User: How can a nanobody grip a site where greasy side chains and exposed backbone lie beside an acidic loop? The target is a putative acetyltransferase from Gammaproteobacteria.

Target: MYLLTNDEMAFGFIVGVGNTANRNKHCMSLVIGLLQAVTGQGFGKELVNKLEGWAISHGYSRLELTVMQHNERAKRLYESCGFEVEGLKRHSLVVDGEYVNELYMSKLLTA

Starting nanobody: QVQLVESGGSLVQPGGSLRLSCAASGRTDGILAMGWFRQAPGKEREFVAAINFVDGTINYADSAKGRFTLSRDNTKNTVYLQMNSLKPDDTAVYYCAAMALFLRGGRYEILGYWGQGTQVTVSS

Predicted complex (target, then binder):
């Protein structure tokens, strides 16, 4: 597991979760969080870009994540960073008593 | 799942000093960062300072550099903001904030938390 820091103007965080098995050690799963009271637009994109650079330099060739299907802001963020939707994970969460779908998203990394 | 409790806010004269503390409780083993924001009357909440728990990096807003010092008690999930050379413009409610990583049902999530705030008033 590798952790990256927020920038000096905003309170946000990105984490890359690596794998140890030979068959999937090239994949890194992303988790991002932003403290919503901070007014910096584009901060999420900067965090993703920093983690991507780190991942390439450490031999990763695939980034992956899931996002709630209705979270259009996060989906657009990841698409702006070059992620593509790979599938729909149906009823994978219960939020406030309701079933919620997730999207599988990934980015293939090339040097 | 993380509770933040601030303390140390007070009335102080210009040029004075205060030390704010913020203690985290609950599920604290996943905390990635803690820090301080402030909100003056009629203004937006603004960043003051934060420490990255992973690499120890400390970041300050320009308004805090040289006057405020953020530190961490390594044996506790407690951070301190030492505020020196206080000015009337430093008058605000100071909020503690934290970011924490959790594993839930095989999925990682990063969540943000706020304290309830502590009032700092700098006035003659």
């Amino acid at each position: 597991m590798y952790l990256l820091t927020n920038d000096e103007m905003a309170f946000g965080f990105i984490v890359g979760v690596g794998n140890t098995a030979n068959r999937n050690k090239h994949c890194m799963s992303l988790v991002i969080g932003l403290l919503q009271a901070v007014t910096g637009q584009g901060f999420g994109k900067e965090l993703v870009n920093k983690l991507e650079g780190w991942a390439i330099s450490h031999g990763y060739s695939r980034l992956e994540l899931t996002v709630m299907q209705h979270n259009e802001r996060a989906k657009r963020l990841y698409e702006s960073c070059g992620f593509e939707v790979e599938g729909l994970k149906r009823h994978s969460l219960v939020v406030d008593g309701e079933y919620v779908n997730e999207l599988y998203m990934s980015k293939l990394l090339t040097a | 799942q993380v509770q933040l409790v601030e303390s140390g806010g007070s009335l102080v004269q210009p040029g004075g000093s205060l030390r704010l503390s913020c203690a985290a409780s609950g599920r604290t083993d996943g905390i990635l960062a803690m820090g301080w924001f402030r909100q003056a009357p009629g203004k937006e909440r603004e960043f003051v300072a934060a420490i990255n728990f992973v690499d120890g990096t400390i970041n300050y807003a320009d308004s805090a550099k040289g006057r405020f010092t953020l530190s961490r008690d390594n044996t506790k999930n407690t951070v301190y903001l030492q505020m020196n050379s206080l000015k009337p413009d430093d008058t605000a409610v100071y909020y503690c904030a934290a970011m924490a990583l959790f594993l839930r049902g095989g999925r990682y999530e990063i969540l943000g938390y706020w304290g309830q705030g502590t009032q700092v008033t700098v006035s003659s």

Model: It has to cover nonpolar surface without stranding polar groups away from water. All structures and binding changes here are computed predictions, not laboratory measurements. Numbering runs sequentially along each chain, and every substitution is in the binder.

User: What does Leu32Lys/Val54Thr/Tyr108Met/Ile110Trp do?

Model: Leu32 and Val54 touch target Leu3, while CDR3's Tyr108 and Ile110 cover the strands around target Val31. The predicted effect is negative. No reliable pose emerges; lysine on a greasy patch is one possible cause.

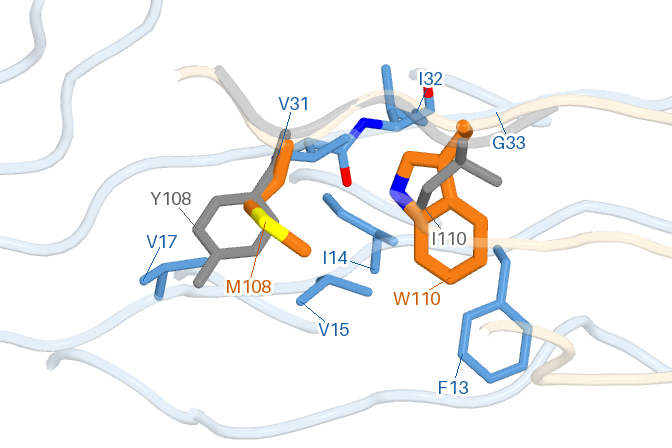
Ile110Trp and Tyr108Met on the parent's pose, old side chains gray and new orange, with target residues including Phe13 and Val31 in blue. In every panel, a dashed line is a polar contact in that particular model; the text goes by what most predictions agree on, which may be fewer bonds.

User: And Ile110Lys alone?

Model: Ile110 lies across target residues Phe13 to Val15 and Val31 to Gly33. This step has a negative predicted effect. Docking becomes uncertain, probably because that surface offers a buried charge no partner.

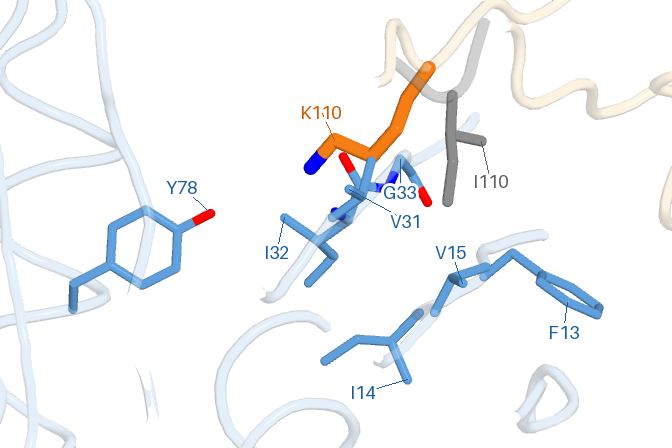
Ile110Lys on the parent's pose, near target Phe13, Val15 and Val31.

User: What about Met34Phe/Asn59Ile/Leu101Met/Gly112Arg?

Model: Leu101 in CDR3 meets target Met1 and Val15; the others only graze the target. The predicted effect is negative, and without a dependable pose, contacts cannot explain it.

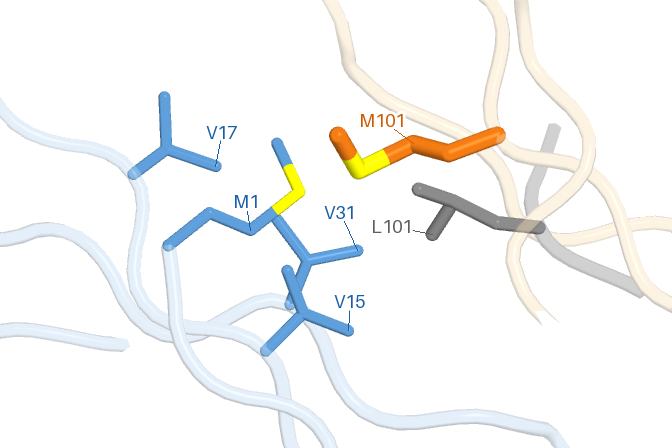
Leu101Met beside target Met1, Val15, Val17 and Val31.

User: How does Leu32Phe/Tyr108Lys fare?

Model: Leu32 in CDR1 rests on target Leu3 and Phe13, and Tyr108 on target Met1, Val17 and Val31. The pair is predicted to have a negative effect. Placement is uncertain, perhaps through crowding or lost aromatic packing.

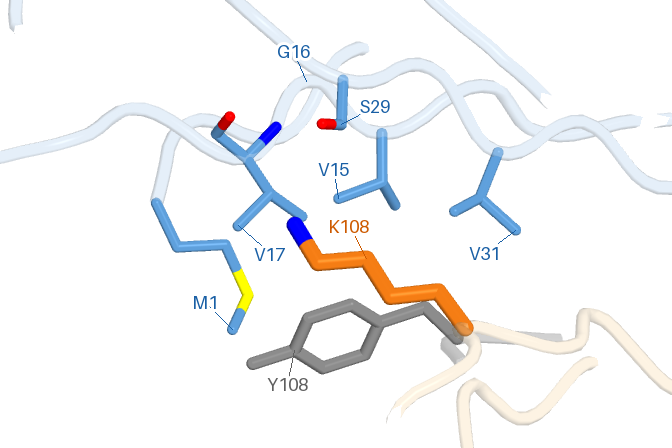
Tyr108Lys on the parent's pose, near target Met1, Val17 and Val31.

User: And Leu32Phe by itself?

Model: This isolates the leucine against target Leu3 and Phe13. Again the predicted effect is negative, with no trustworthy pose. Both side chains are hydrophobic, so shape may be the problem.

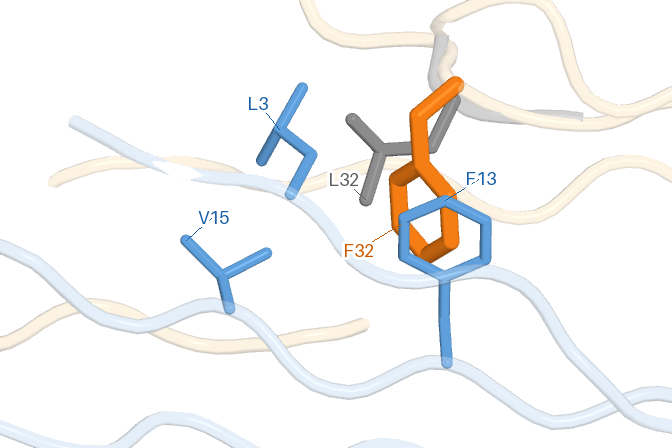
Leu32Phe on the parent's pose, near target Leu3, Phe13 and Val15.

User: What happens with Asp55Arg?

Model: Asp55, in CDR2, has no lasting target contact. The predicted effect is strongly positive, making this the parent sequence. Arg55 touches target Thr5 and forms a salt bridge with target Asp7. Both the added contact and the removal of a negative charge near the acidic loop may help.

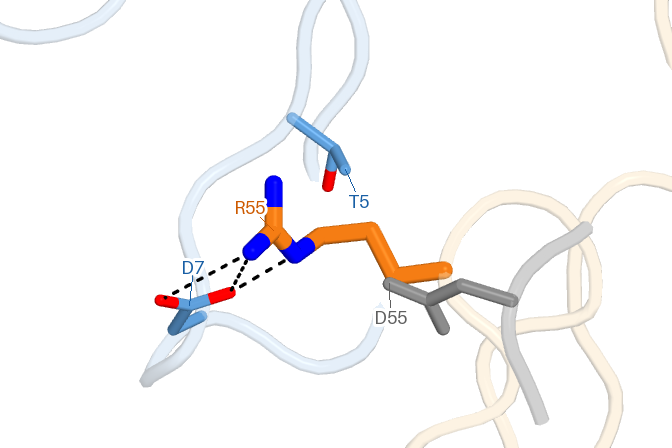
Asp55Arg beside target Thr5 and Asp7, with the old binder laid onto the new pose.

User: What about Ala33Ser/Arg55Leu/Ile110Phe/Gly112Ala?

Model: Ala33 touches target Phe11 and Phe13, Arg55 holds its salt bridge, Ile110 covers the strands, and Gly112 brushes target Leu35. Together they have a positive predicted effect, and all four enter the parent sequence.

Ser33 hydrogen-bonds to the backbone of target Ala10, Leu55 lies along target Thr5 to Asp7, and Phe110 extends to target Leu3; Ala112 still makes little contact. Binder Asn52 gains a hydrogen bond to target Met9's backbone. The salt bridge appears dispensable, though no single substitution can take the credit.

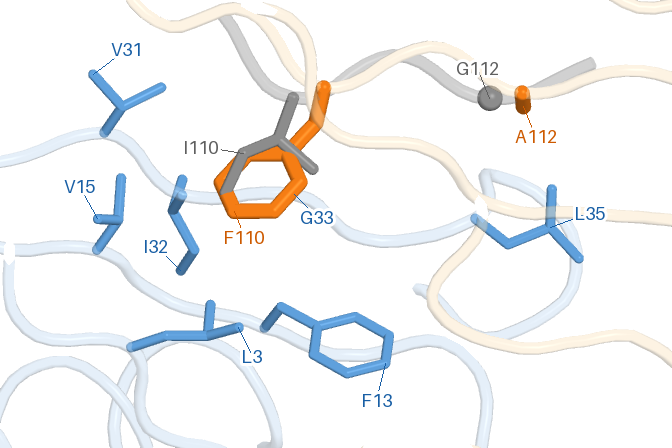
Ile110Phe and Gly112Ala near target Leu3, Phe13, Val31 and Leu35.

User: And Asn52Phe/Leu55Asn/Ala97Trp/Ala112Tyr?

Model: Asn52 hydrogen-bonds to target Thr5 and Met9, Leu55 lines that loop, Ala97 touches target Phe11, and Ala112 skims target Leu35. The predicted effect is strongly negative. No convincing complex forms, plausibly because Asn52's bonds disappear and three bulky rings need room.

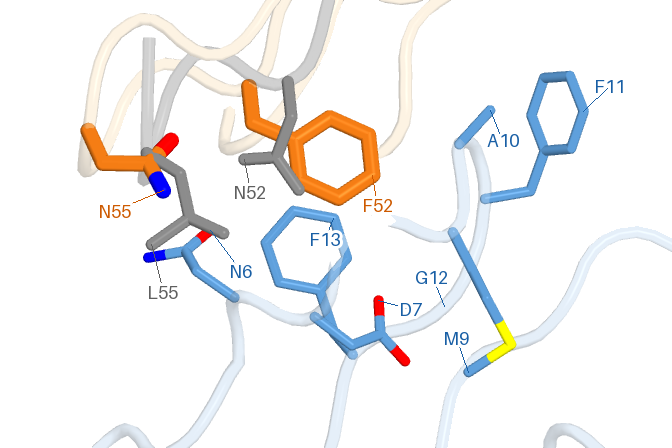
Asn52Phe and Leu55Asn near target Asp7, Met9 and Phe13.

User: How about Ile51Lys/Leu101Pro/Arg107Trp/Phe110Pro?

Model: Ile51 and Leu101 make only glancing contact, Arg107 pairs with target Glu102, and Phe110 spans the strands. A large negative effect is predicted. The pose is unresolved; the prolines may distort CDR3 while removing its broadest contact.

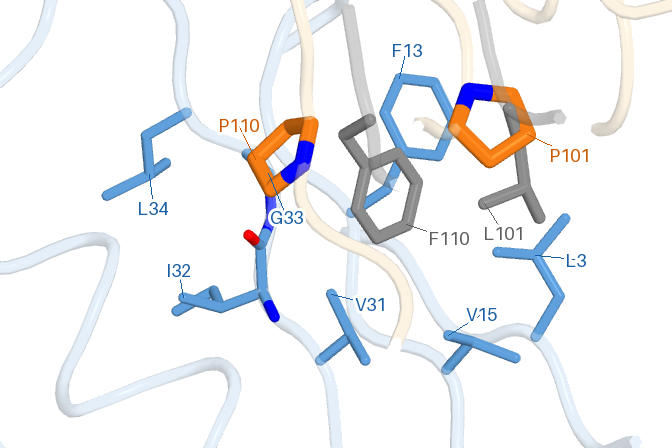
Phe110Pro and Leu101Pro on the parent's pose, near target Phe13, Val15 and Val31.

User: What does Met99Glu do?

Model: Met99 in CDR3 sits against target Phe13, Leu34 and Leu35. Its replacement has a negative predicted effect. Glu99 hydrogen-bonds to target Leu34's backbone but loses the packing against target Leu35. In this setting, the bond may not repay the cost of partly burying a charge.

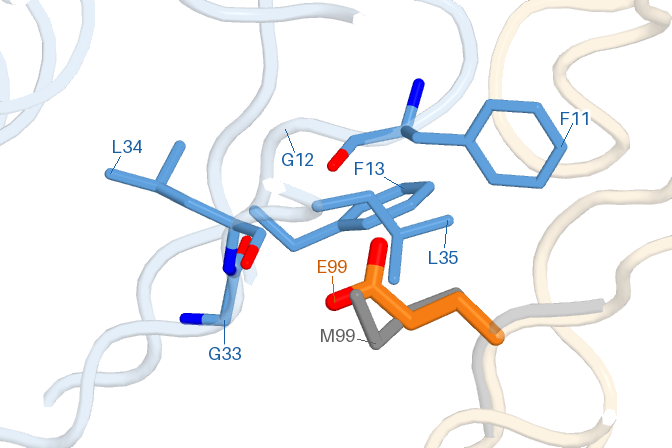
Met99Glu near target Phe11, Gly33, Leu34 and Leu35.

User: And Gly35Trp/Val54Gln/Tyr108Phe/Phe110Trp?

Model: Gly35 grazes target Phe11, Val54 meets target Thr5 and Phe13, Tyr108 meets target Met1 and Val17, and Phe110 covers the strands. The predicted effect is sharply negative. No pose is reliable, possibly because the tryptophans overfill the interface.

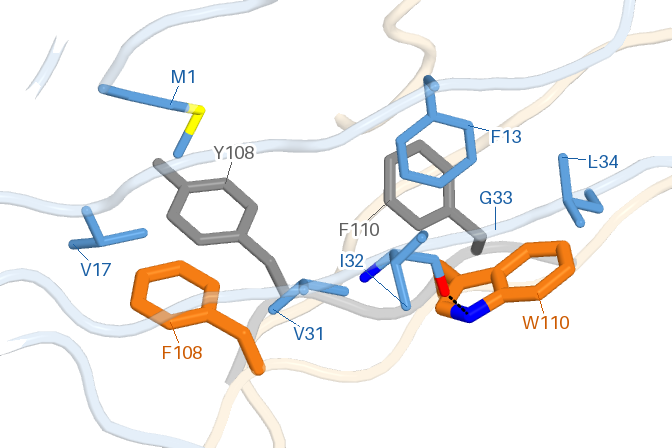
Phe110Trp and Tyr108Phe near target Met1, Phe13, Val17 and Val31.

User: What about Asn52Glu/Ala97Phe?

Model: Asn52 bonds to the target's acidic loop, and Ala97 adjoins target Phe11. This step's predicted effect is strongly negative, leaving the placement uncertain. Charge repulsion, crowding or both could be responsible.

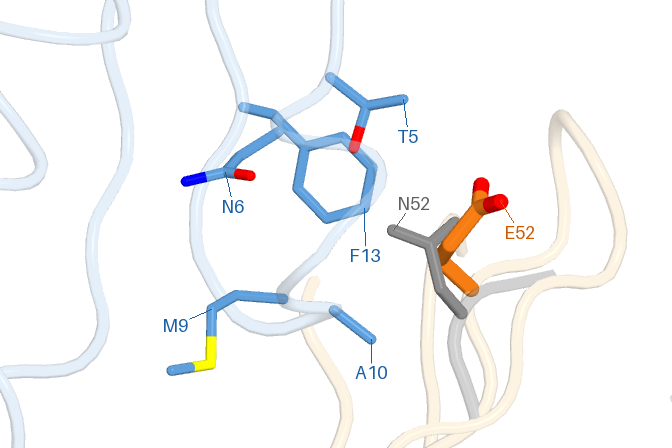
Asn52Glu near target Thr5, Met9, Ala10 and Phe13.

User: How does Leu32Val/Asn52Gln/Thr57Gln/Asn59Gly fare?

Model: Leu32 touches target Leu3 and Phe13, while Asn52, Thr57 and Asn59 follow the loop at target Thr5, Asp7 and Glu8. The prediction is a large negative effect, without a credible pose. Changing side-chain lengths may spoil CDR2's fit.

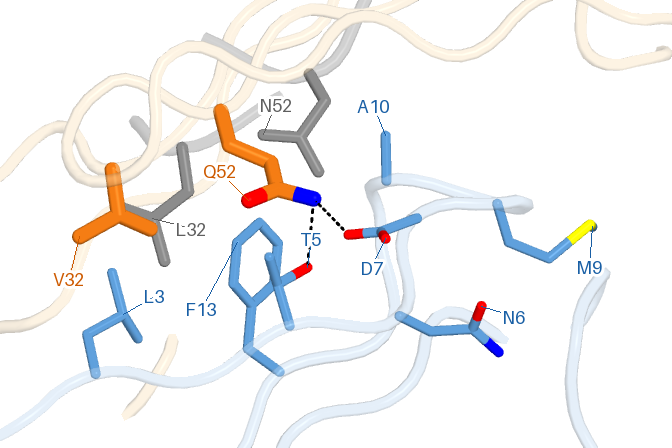
Asn52Gln and Leu32Val near target Leu3, Thr5, Met9 and Phe13.

User: And Ala97Lys?

Model: Ala97, at the base of CDR3, contacts target Phe11. The predicted effect is strongly negative. The binder finds no dependable position, suggesting that a long, charged side chain fits poorly against this ring.

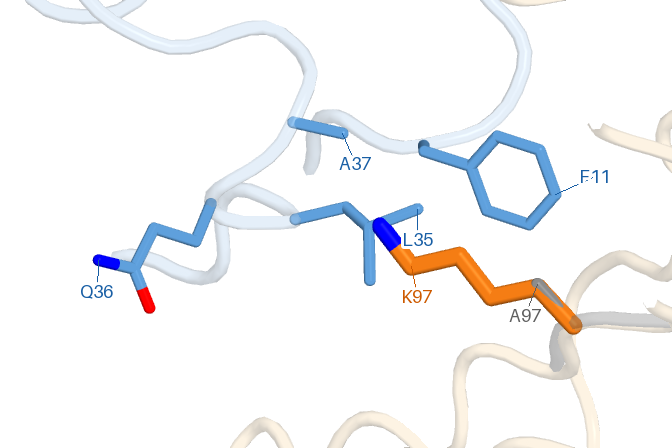
Ala97Lys on the parent's pose, near target Phe11 and Leu35.

User: What about Asn52Ser/Leu55Phe/Phe102Leu/Phe110Ile?

Model: Asn52 and Leu55 hold the acidic loop, Phe110 covers the strands, and Phe102 has no stable contact. Here the predicted effect is heavily negative. Ser52 lets go of the target, Phe55 misses target Asn6, Ile110 misses target Leu3 and Ile14, and Leu102 stays unengaged. Lost hydrogen bonds and thinner packing may both contribute.

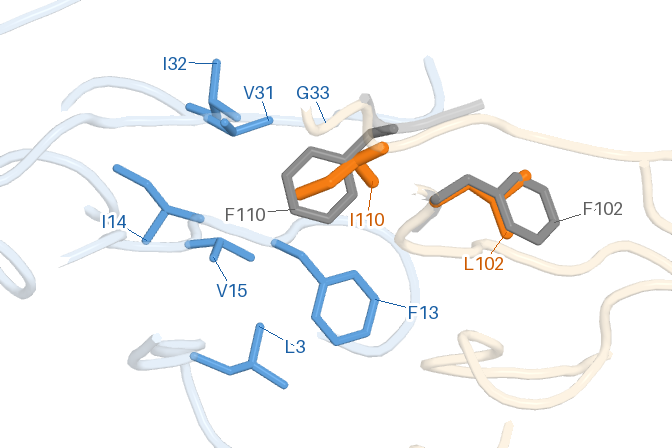
Phe110Ile and Phe102Leu with target Leu3, Phe13, Ile14 and Val31.

User: What does Ala50Gly do?

Model: Ala50 in CDR2 rests on target Phe11. The predicted effect is roughly neutral, and the parent sequence keeps alanine. Gly50 hardly reaches the ring, but binder Phe47 and Met99 now contact it, perhaps compensating.

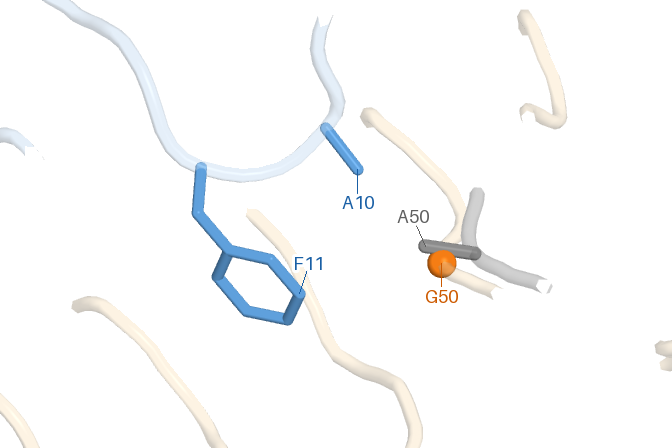
Ala50Gly beside target Ala10 and Phe11.

User: And Met99Glu/Leu111Glu?

Model: Met99 touches target Phe13, Leu34 and Leu35, whereas Leu111, also in CDR3, has no steady partner. The predicted effect is positive, and both join the parent sequence. Glu99 now hydrogen-bonds to the backbones of both target Leu34 and Leu35, plausibly capping the start of a helix. Binder Phe37 and Phe47 gain contact with target Thr39, although binder Ser33 loses its backbone bond.

Since Met99Glu alone is unfavorable, Leu111Glu makes the difference in this pairing. Glu111 only brushes target Leu34, so its own contacts do not explain why.

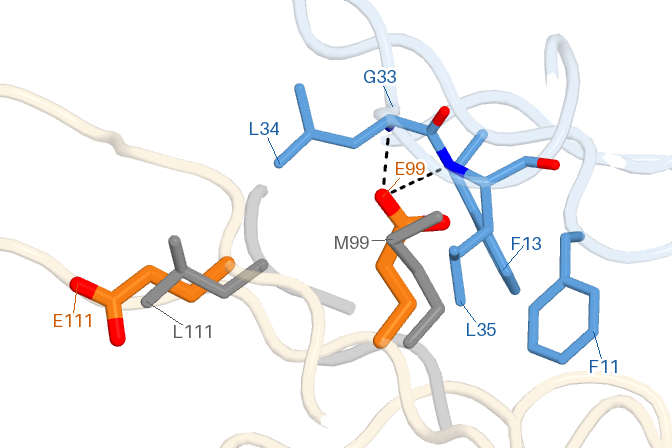
Met99Glu and Leu111Glu near target Phe11, Gly33, Leu34 and Leu35.

User: Which design comes out best, and what does this target want?

Model: The best carries Ala33Ser/Asp55Leu/Met99Glu/Ile110Phe/Leu111Glu/Gly112Ala, with a confidently modelled interface and a strongly positive predicted effect relative to the start.

Final nanobody: QVQLVESGGSLVQPGGSLRLSCAASGRTDGILSMGWFRQAPGKEREFVAAINFVLGTINYADSAKGRFTLSRDNTKNTVYLQMNSLKPDDTAVYYCAAEALFLRGGRYEFEAYWGQGTQVTVSS

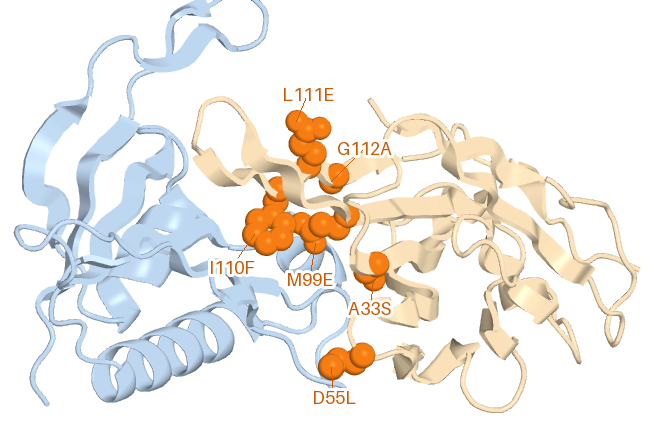
The final complex, target pale blue and binder pale orange, with side chains that differ from the start as orange spheres.

The predictions favor hydrophobic cover for the target's strands, centered on binder Phe110 and flanked by Leu32, Leu101 and Tyr108. Around target Phe11 and the nearby helix, they favor the binder's small Ser33, Ala50 and Ala97 alongside its framework aromatics Phe37, Phe47 and Trp114.

Along the acidic loop, they favor hydrogen bonding from binder Asn52 and Asn59, with leucine or arginine in place of Asp55. Binder Glu99 suits the backbone of target Leu34 and Leu35 when Glu111 accompanies it.

They disfavor lysine at binder positions 97 and 110, phenylalanine at 32, and Glu99 alone. Replacing Asn52, adding tryptophans or putting prolines in CDR3 also looks risky, though that evidence comes only from combined substitutions.